Side-chain changes in a minibinder against a Gudongella DUF4364 family protein

The starting design was a 66-residue minibinder that lay against a largely helical patch of a DUF4364 family protein from Gudongella, mainly through its second helix. All structures and statements about binding here come from computation, not experiment.

Target sequence: MFQGMSEDTALQRLILLKITSSSMSNITNTKISEAAIENFDMNFFQVQQHLSELTESGFLASSKFGGEVTYSITDAGDSILELFKDKLSDQISSLVESLFITSGQLQGADASYFLSETGEYSVDLVLTERGLTIFRLTLSIPDEIQAKKICSNWKLEPSNIFGKIMKIIDPV

Starting binder sequence: HLTRKEELLIIFEILKEELEIKRQIYIDAIKDGAPPEYTRRARKQYIGLRNFVIFKQELLQAYYGV

This is the structural model for those sequences.
Amino acid sequence: MFQGMSEDTALQRLILLKITSSSMSNITNTKISEAAIENFDMNFFQVQQHLSELTESGFLASSKFGGEVTYSITDAGDSILELFKDKLSDQISSLVESLFITSGQLQGADASYFLSETGEYSVDLVLTERGLTIFRLTLSIPDEIQAKKICSNWKLEPSNIFGKIMKIIDPV
Amino acid sequence: HLTRKEELLIIFEILKEELEIKRQIYIDAIKDGAPPEYTRRARKQYIGLRNFVIFKQELLQAYYGV
């Protein structure tokens, strides 16, 4: 005898679809899990099970980046979310969207590298807000493939990386 | 005029009809020995729509008891 999905399970899956949709780019398993656990009544195992099932069913697409799994929402996932968006309260929808407003508004997240006189690659990671550089990190990296990967990682998750750095430098 | 439940149920019935069509296309591709690329595409279309219909049914059941 088949048992239907509970309203709690349905809500949890819609929330994860909304989190993934709101990121506007690929988002790591870690960032999805932190958002879900800290802001909604989910534990780590529930999140992993939902992500696995949503991915295998075609509502999320996954890929590996730097050894960590990242996710993006598919057209099918967007369609489900749109059909049932009225089941996400305005409070839930606004909370999810607010988690990623800083990332979306940090549109001056740039990364570049160039071969320097030392024979190594100078990597610049930059965050600009309202025309002002608020963060700049310069690295000397000997391998071009690694330099490219660092730049790609920064462009993928600039606010997550910036936030972790700030927690280390300026803990509150 | 239609309730949200009624709208979703109408869409669901249309999707079930489309799913049966895609199922038959895939079965026929196997029976007829269609080229592998055609059969793989038919399978992907059928399974993708099936997963969508199943998830929508689960959500309808969770929220509306249907």

Along that helix, binder F52, F55, K56, L59 and L60 covered a surface that included target F59, I80, L83 and F84. Binder N51 hydrogen-bonded to the backbone of target S57 at one end, while binder Y63 and Y64 met target K87 at the other. From the first helix, binder R4 bonded to the backbone of target L83, and binder L8 touched target L83 and F84. Each trial changed one binder residue in the incumbent, the best design up to that point.

Trial 1 tested F52W, which was predicted to hurt binding severely. Binder F52 had rested against target S79, I80 and L83, whereas the tryptophan variant could not be placed reliably on the target. The larger indole may not have fitted the space beside that target helix.

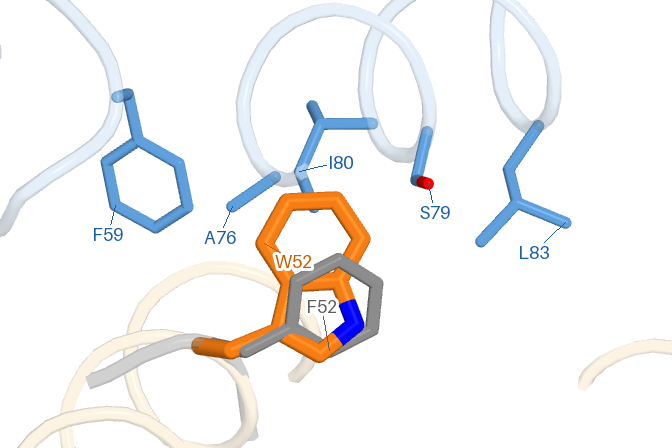
F52W overlaid on the earlier pose, with the old side chain in gray, the new one in orange and target F59, A76, S79, I80 and L83 in blue. Here and below, any dashes link polar atoms that lie close in one sampled model; the text goes by what most predictions agree on, which may be fewer bonds.

In trial 2, the N51E variant's predicted grip was far looser than the incumbent's. Binder N51 had touched target S57 and hydrogen-bonded to its backbone, and the variant had no dependable binding position. Glutamate is longer, negatively charged and unable to donate a hydrogen bond as an amide can, any of which could have disrupted this contact.

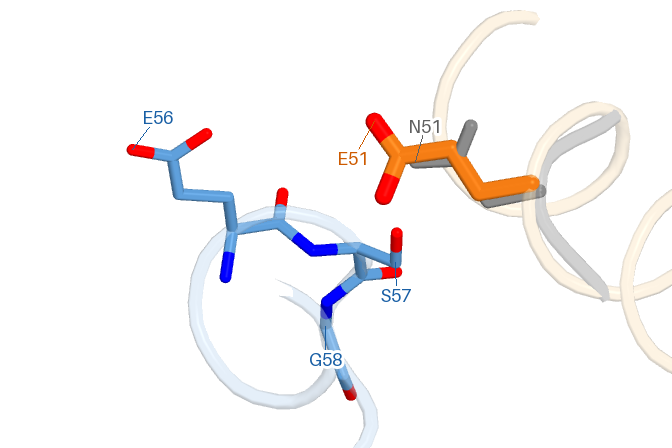
N51E overlaid on the earlier pose, near target E56, S57 and G58.

With Y63F, in trial 3, the binder was modelled to hold the target much better, and the variant became the incumbent. The tyrosine had touched target E7, A10, L14 and K87 and hydrogen-bonded to the backbone of target L11. Phenylalanine gave up that bond, kept the other contacts and also reached target F84. This largely nonpolar site apparently suited a plain ring, perhaps because the bond had not repaid the cost of burying a hydroxyl.

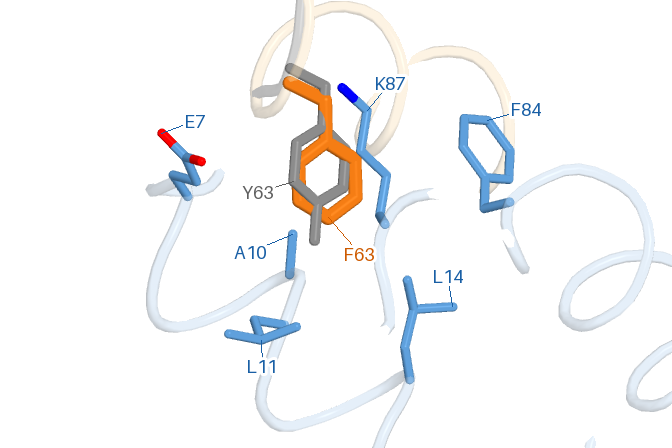
Y63F among target E7, A10, L11, L14, F84 and K87.

Given Q61N, the variant in trial 4 was expected to bind about as well as the incumbent, which was retained. Binder Q61 had only grazed target G4, and the shorter asparagine made no lasting contact, so there seemed to be little to lose.

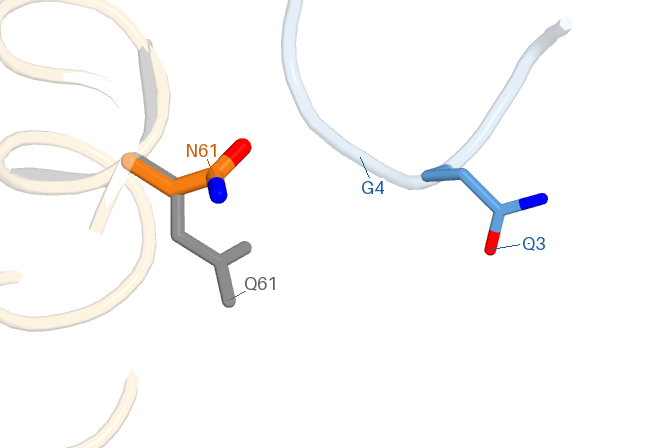
Q61N near target Q3 and G4.

Trial 5 introduced A34D, which left predicted binding level and was not adopted. The position lay in a binder loop, where neither alanine nor aspartate engaged the target, so the added charge had no evident partner there.

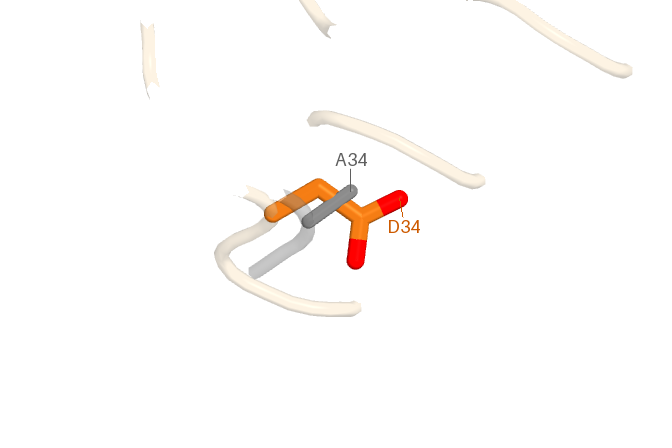
A34D, with no target residue close enough to draw.

E37A, in trial 6, also appeared neutral for predicted binding and was set aside. Neither side chain at this second-helix position made steady contact with the target. Elsewhere, the hydrogen bond from binder Y64 to target K87 disappeared, suggesting that it contributed little.

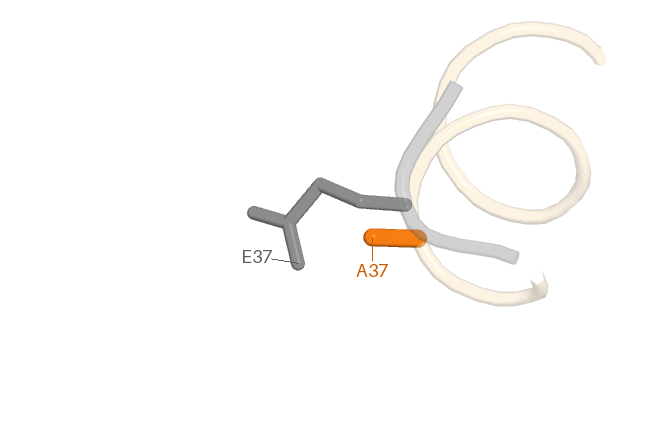
E37A, with no target residue within drawing range.

In trial 7, the F63L variant's computed hold on the target was much weaker than the incumbent's. The ring of binder F63 had spanned target E7, A10, L14, F84 and K87, and with leucine no trustworthy arrangement of the complex emerged. Leucine is hydrophobic but smaller, and the interface as it then stood may have depended on the ring's broader coverage.

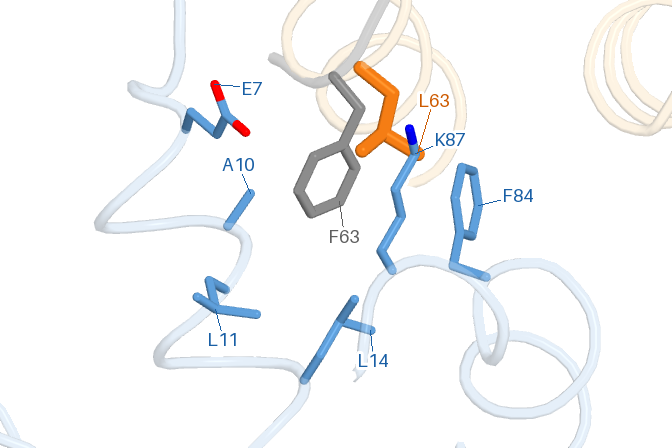
F63L overlaid on the earlier pose, among target E7, A10, L11, L14, F84 and K87.

With F55Y, in trial 8, the binder was predicted to grip the target far worse. Binder F55 had occupied a pocket lined by target M5, R13, L54, F59 and I80, while the variant's placement was uncertain. The added hydroxyl probably either crowded the pocket or was buried without a hydrogen-bonding partner.

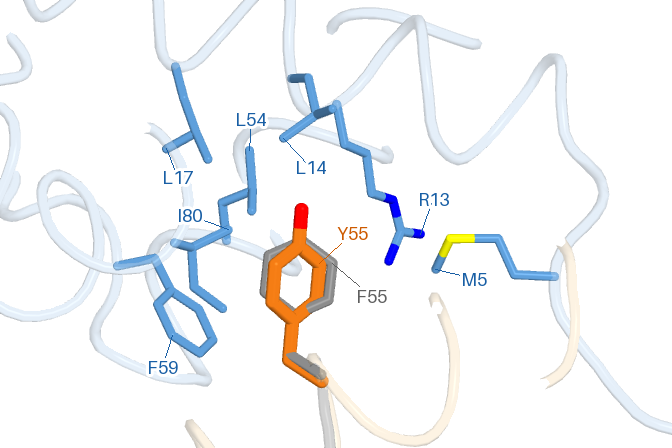
F55Y overlaid on the earlier pose, among target M5, R13, L14, L17, L54, F59 and I80.

Given L59F, the variant in trial 9 was expected to fall well short of the incumbent in binding. Binder L59 had touched target A10, I80 and F84, and phenylalanine extended this to target M5, R13 and L14. New contacts also formed between binder I11 and target L83, binder F55 and target S57, and binder K56 and target I80. However, binder N51 lost both its hydrogen bond and its packing with target S57, and binder F52 lost target L83. The bulkier ring seems to have shifted the helix, so that a wider set of contacts came with a poorer fit.

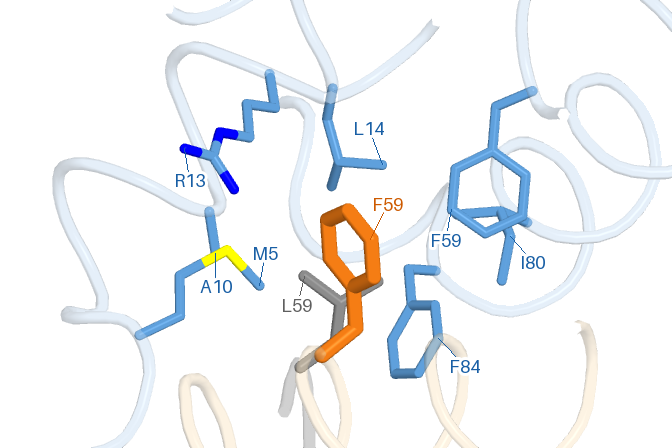
L59F among target M5, A10, R13, L14, F59, I80 and F84.

Trial 10 placed N51T on the binder, and predicted binding dropped sharply. Threonine still touched target S57 and added target F59, but did not reproduce the asparagine's bond to the S57 backbone. Together with N51E, this suggested that the site needed the reach and hydrogen-bonding geometry of asparagine, and that polarity alone was insufficient.

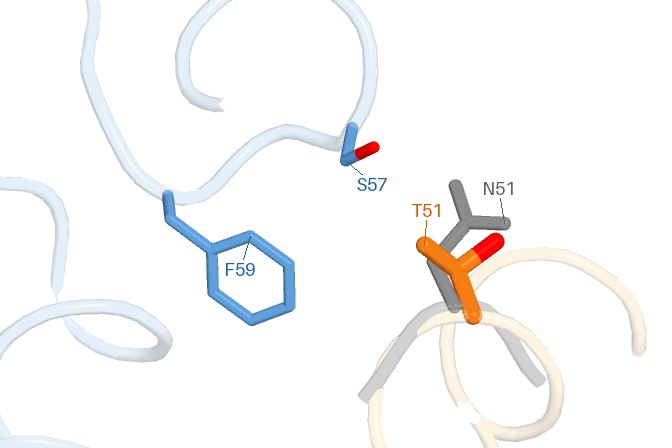
N51T beside target S57 and F59.

F55H, in trial 11, was predicted to impair binding heavily. The phenylalanine's contacts with target M5, R13, L54, F59 and I80 gave way to a complex that could not be modelled with confidence. Histidine is smaller than phenylalanine and tyrosine is larger, but both add polar atoms, so the simplest inference was that this pocket preferred a wholly nonpolar ring.

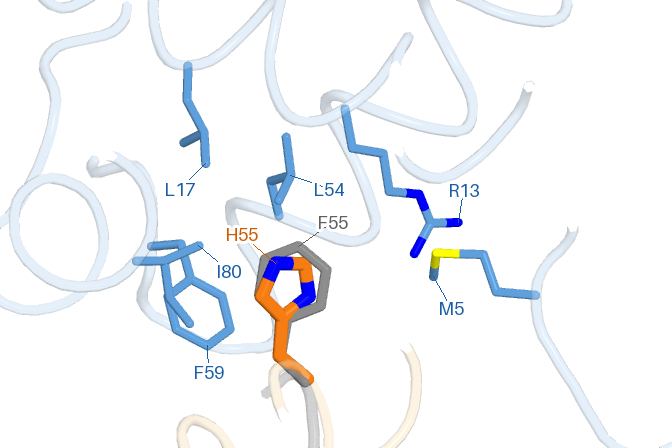
F55H overlaid on the earlier pose, among target M5, R13, L17, L54, F59 and I80.

In trial 12, the Q61H variant's modelled grip was neither tighter nor looser, and the incumbent stood. Glutamine had brushed target G4, and histidine brushed both G4 and M5. As with Q61N, the position behaved like a tolerant edge of the interface.

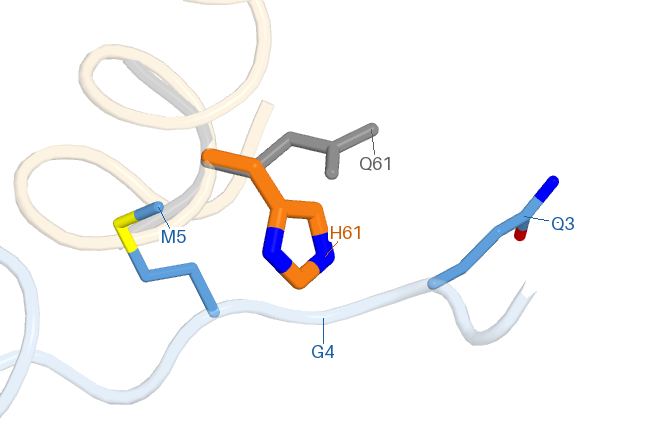
Q61H near target Q3, G4 and M5.

With F52E, in trial 13, the binder was predicted to hold the target about equally well, and the change was not kept. In the incumbent, binder F52 touched target F59, A76, S79, I80 and L83, of which glutamate retained only F59 and A76. Binder K56 gained a hydrogen bond to target S79 and contact with target I80 while leaving target F84, and binder Y64 lost its bond to target K87. The lysine's new contacts may have offset the missing ring. Since a charge was tolerated here, the result with F52W more likely reflected bulk.

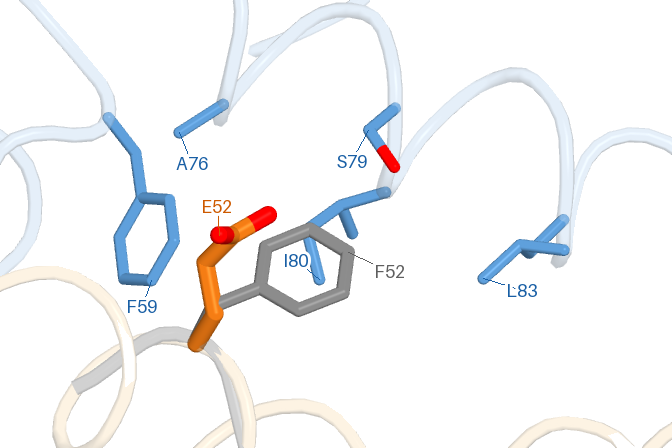
F52E beside target F59, A76, S79, I80 and L83.

Given K56M, the variant in trial 14 was expected to surpass the incumbent in binding by a wide margin, and it took the incumbent's place. Methionine lay against target L83 and F84, just as lysine had. Binder I11 gained contact with target L83, and the bond from binder Y64 to target K87 was lost. These small shifts hardly explained so large a gain. More plausibly, methionine kept a long, flexible chain while removing a charge from a hydrophobic surface.

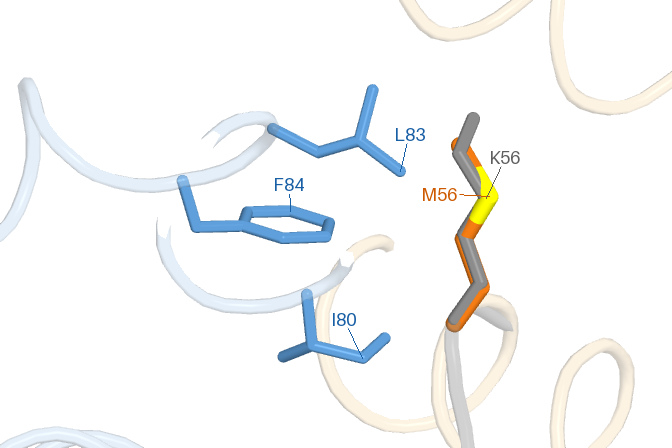
K56M against target I80, L83 and F84.

Trial 15 introduced F63L again, now alongside M56, and predicted binding stayed level, so F63 was retained. Leucine kept target A10 and K87, gave up E7, L14 and F84, and added target L11 and a hydrogen bond from its own backbone to K87. Binder Y64 took up contact with target F84. The same change had been very costly in trial 7, and the two parent designs differed only by K56M. Methionine may therefore have secured the interface enough to make it less dependent on the ring.

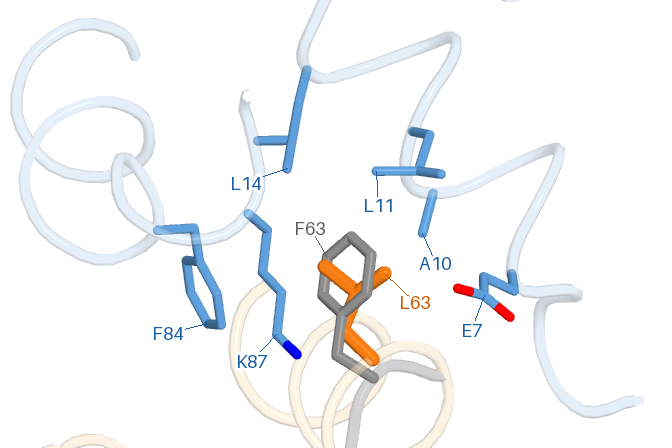
F63L in the M56 design, among target E7, A10, L11, L14, F84 and K87.

E58R, in trial 16, seemed to have little effect on predicted binding and was not carried forward. Both side chains touched target M5, presumably through their aliphatic portions. Arginine also brought a positive charge close to target R13, but any repulsion was apparently minor.

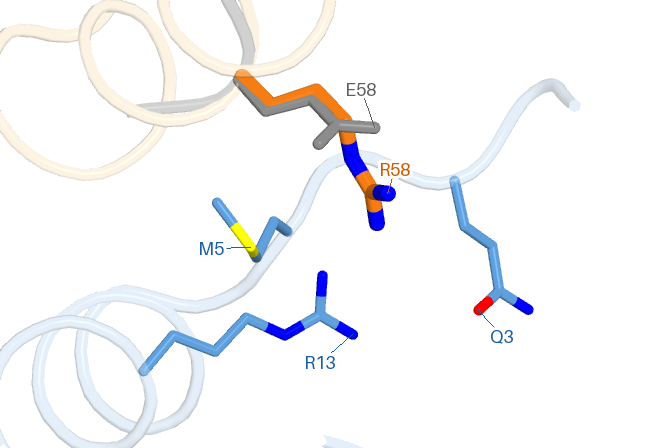
E58R near target Q3, M5 and R13.

In trial 17, the Y64W variant's expected grip was much the same as before, and the incumbent remained. Binder Y64 had hydrogen-bonded to target D86 and lain against target K87. Tryptophan lost the bond, kept K87 and added target F84, while binder I11 lost contact with target L83. The extra nonpolar contact may have balanced those losses.

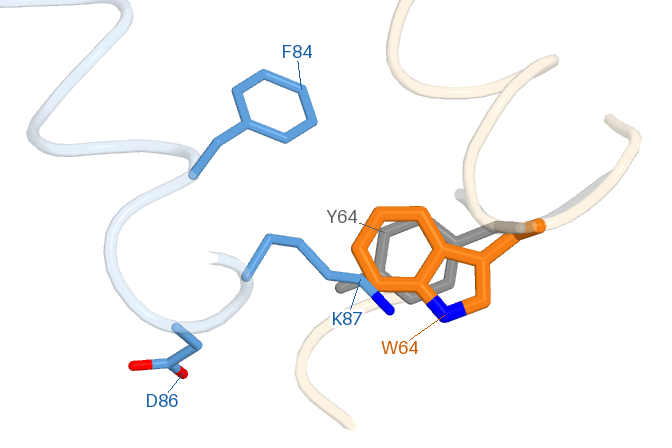
Y64W beside target F84, D86 and K87.

The best design overall was that of trial 14, which carried Y63F and K56M. It had a confidently modelled interface and was predicted to bind far better than the starting design.

Final binder sequence: HLTRKEELLIIFEILKEELEIKRQIYIDAIKDGAPPEYTRRARKQYIGLRNFVIFMQELLQAFYGV

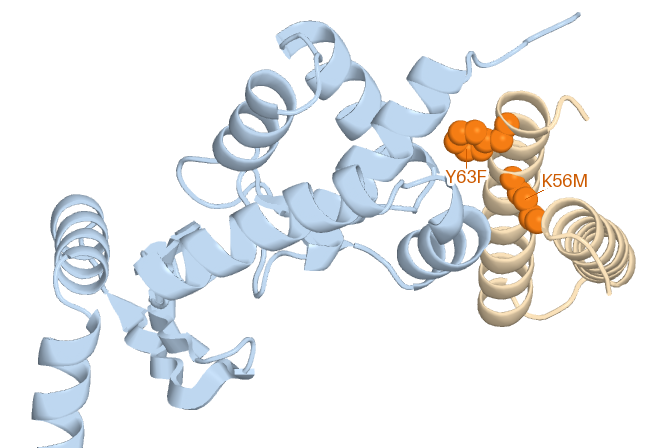
The final complex, with the target in pale blue, the binder in pale orange and the side chains that differ from the start as orange spheres.

Overall, the predictions favored a closely fitted nonpolar face on the binder's second helix. They favored phenylalanine at binder position 55, against target R13, L54, F59 and I80; methionine at 56, over target L83 and F84; leucine at 59, against target A10, I80 and F84; and phenylalanine at 63, near target A10, L14 and F84, where leucine sufficed only alongside M56. The clearest polar preference was asparagine at binder position 51, bonded to the backbone of target S57. Binder R4, L8, I11 and L60 also met target L83 or F84 but were never varied, while positions 58, 61 and 64 accepted the changes tried without predicted gain. The predictions argued against polar rings at 55 and 63, lysine at 56, glutamate or threonine at 51, and extra bulk at 52 or 59.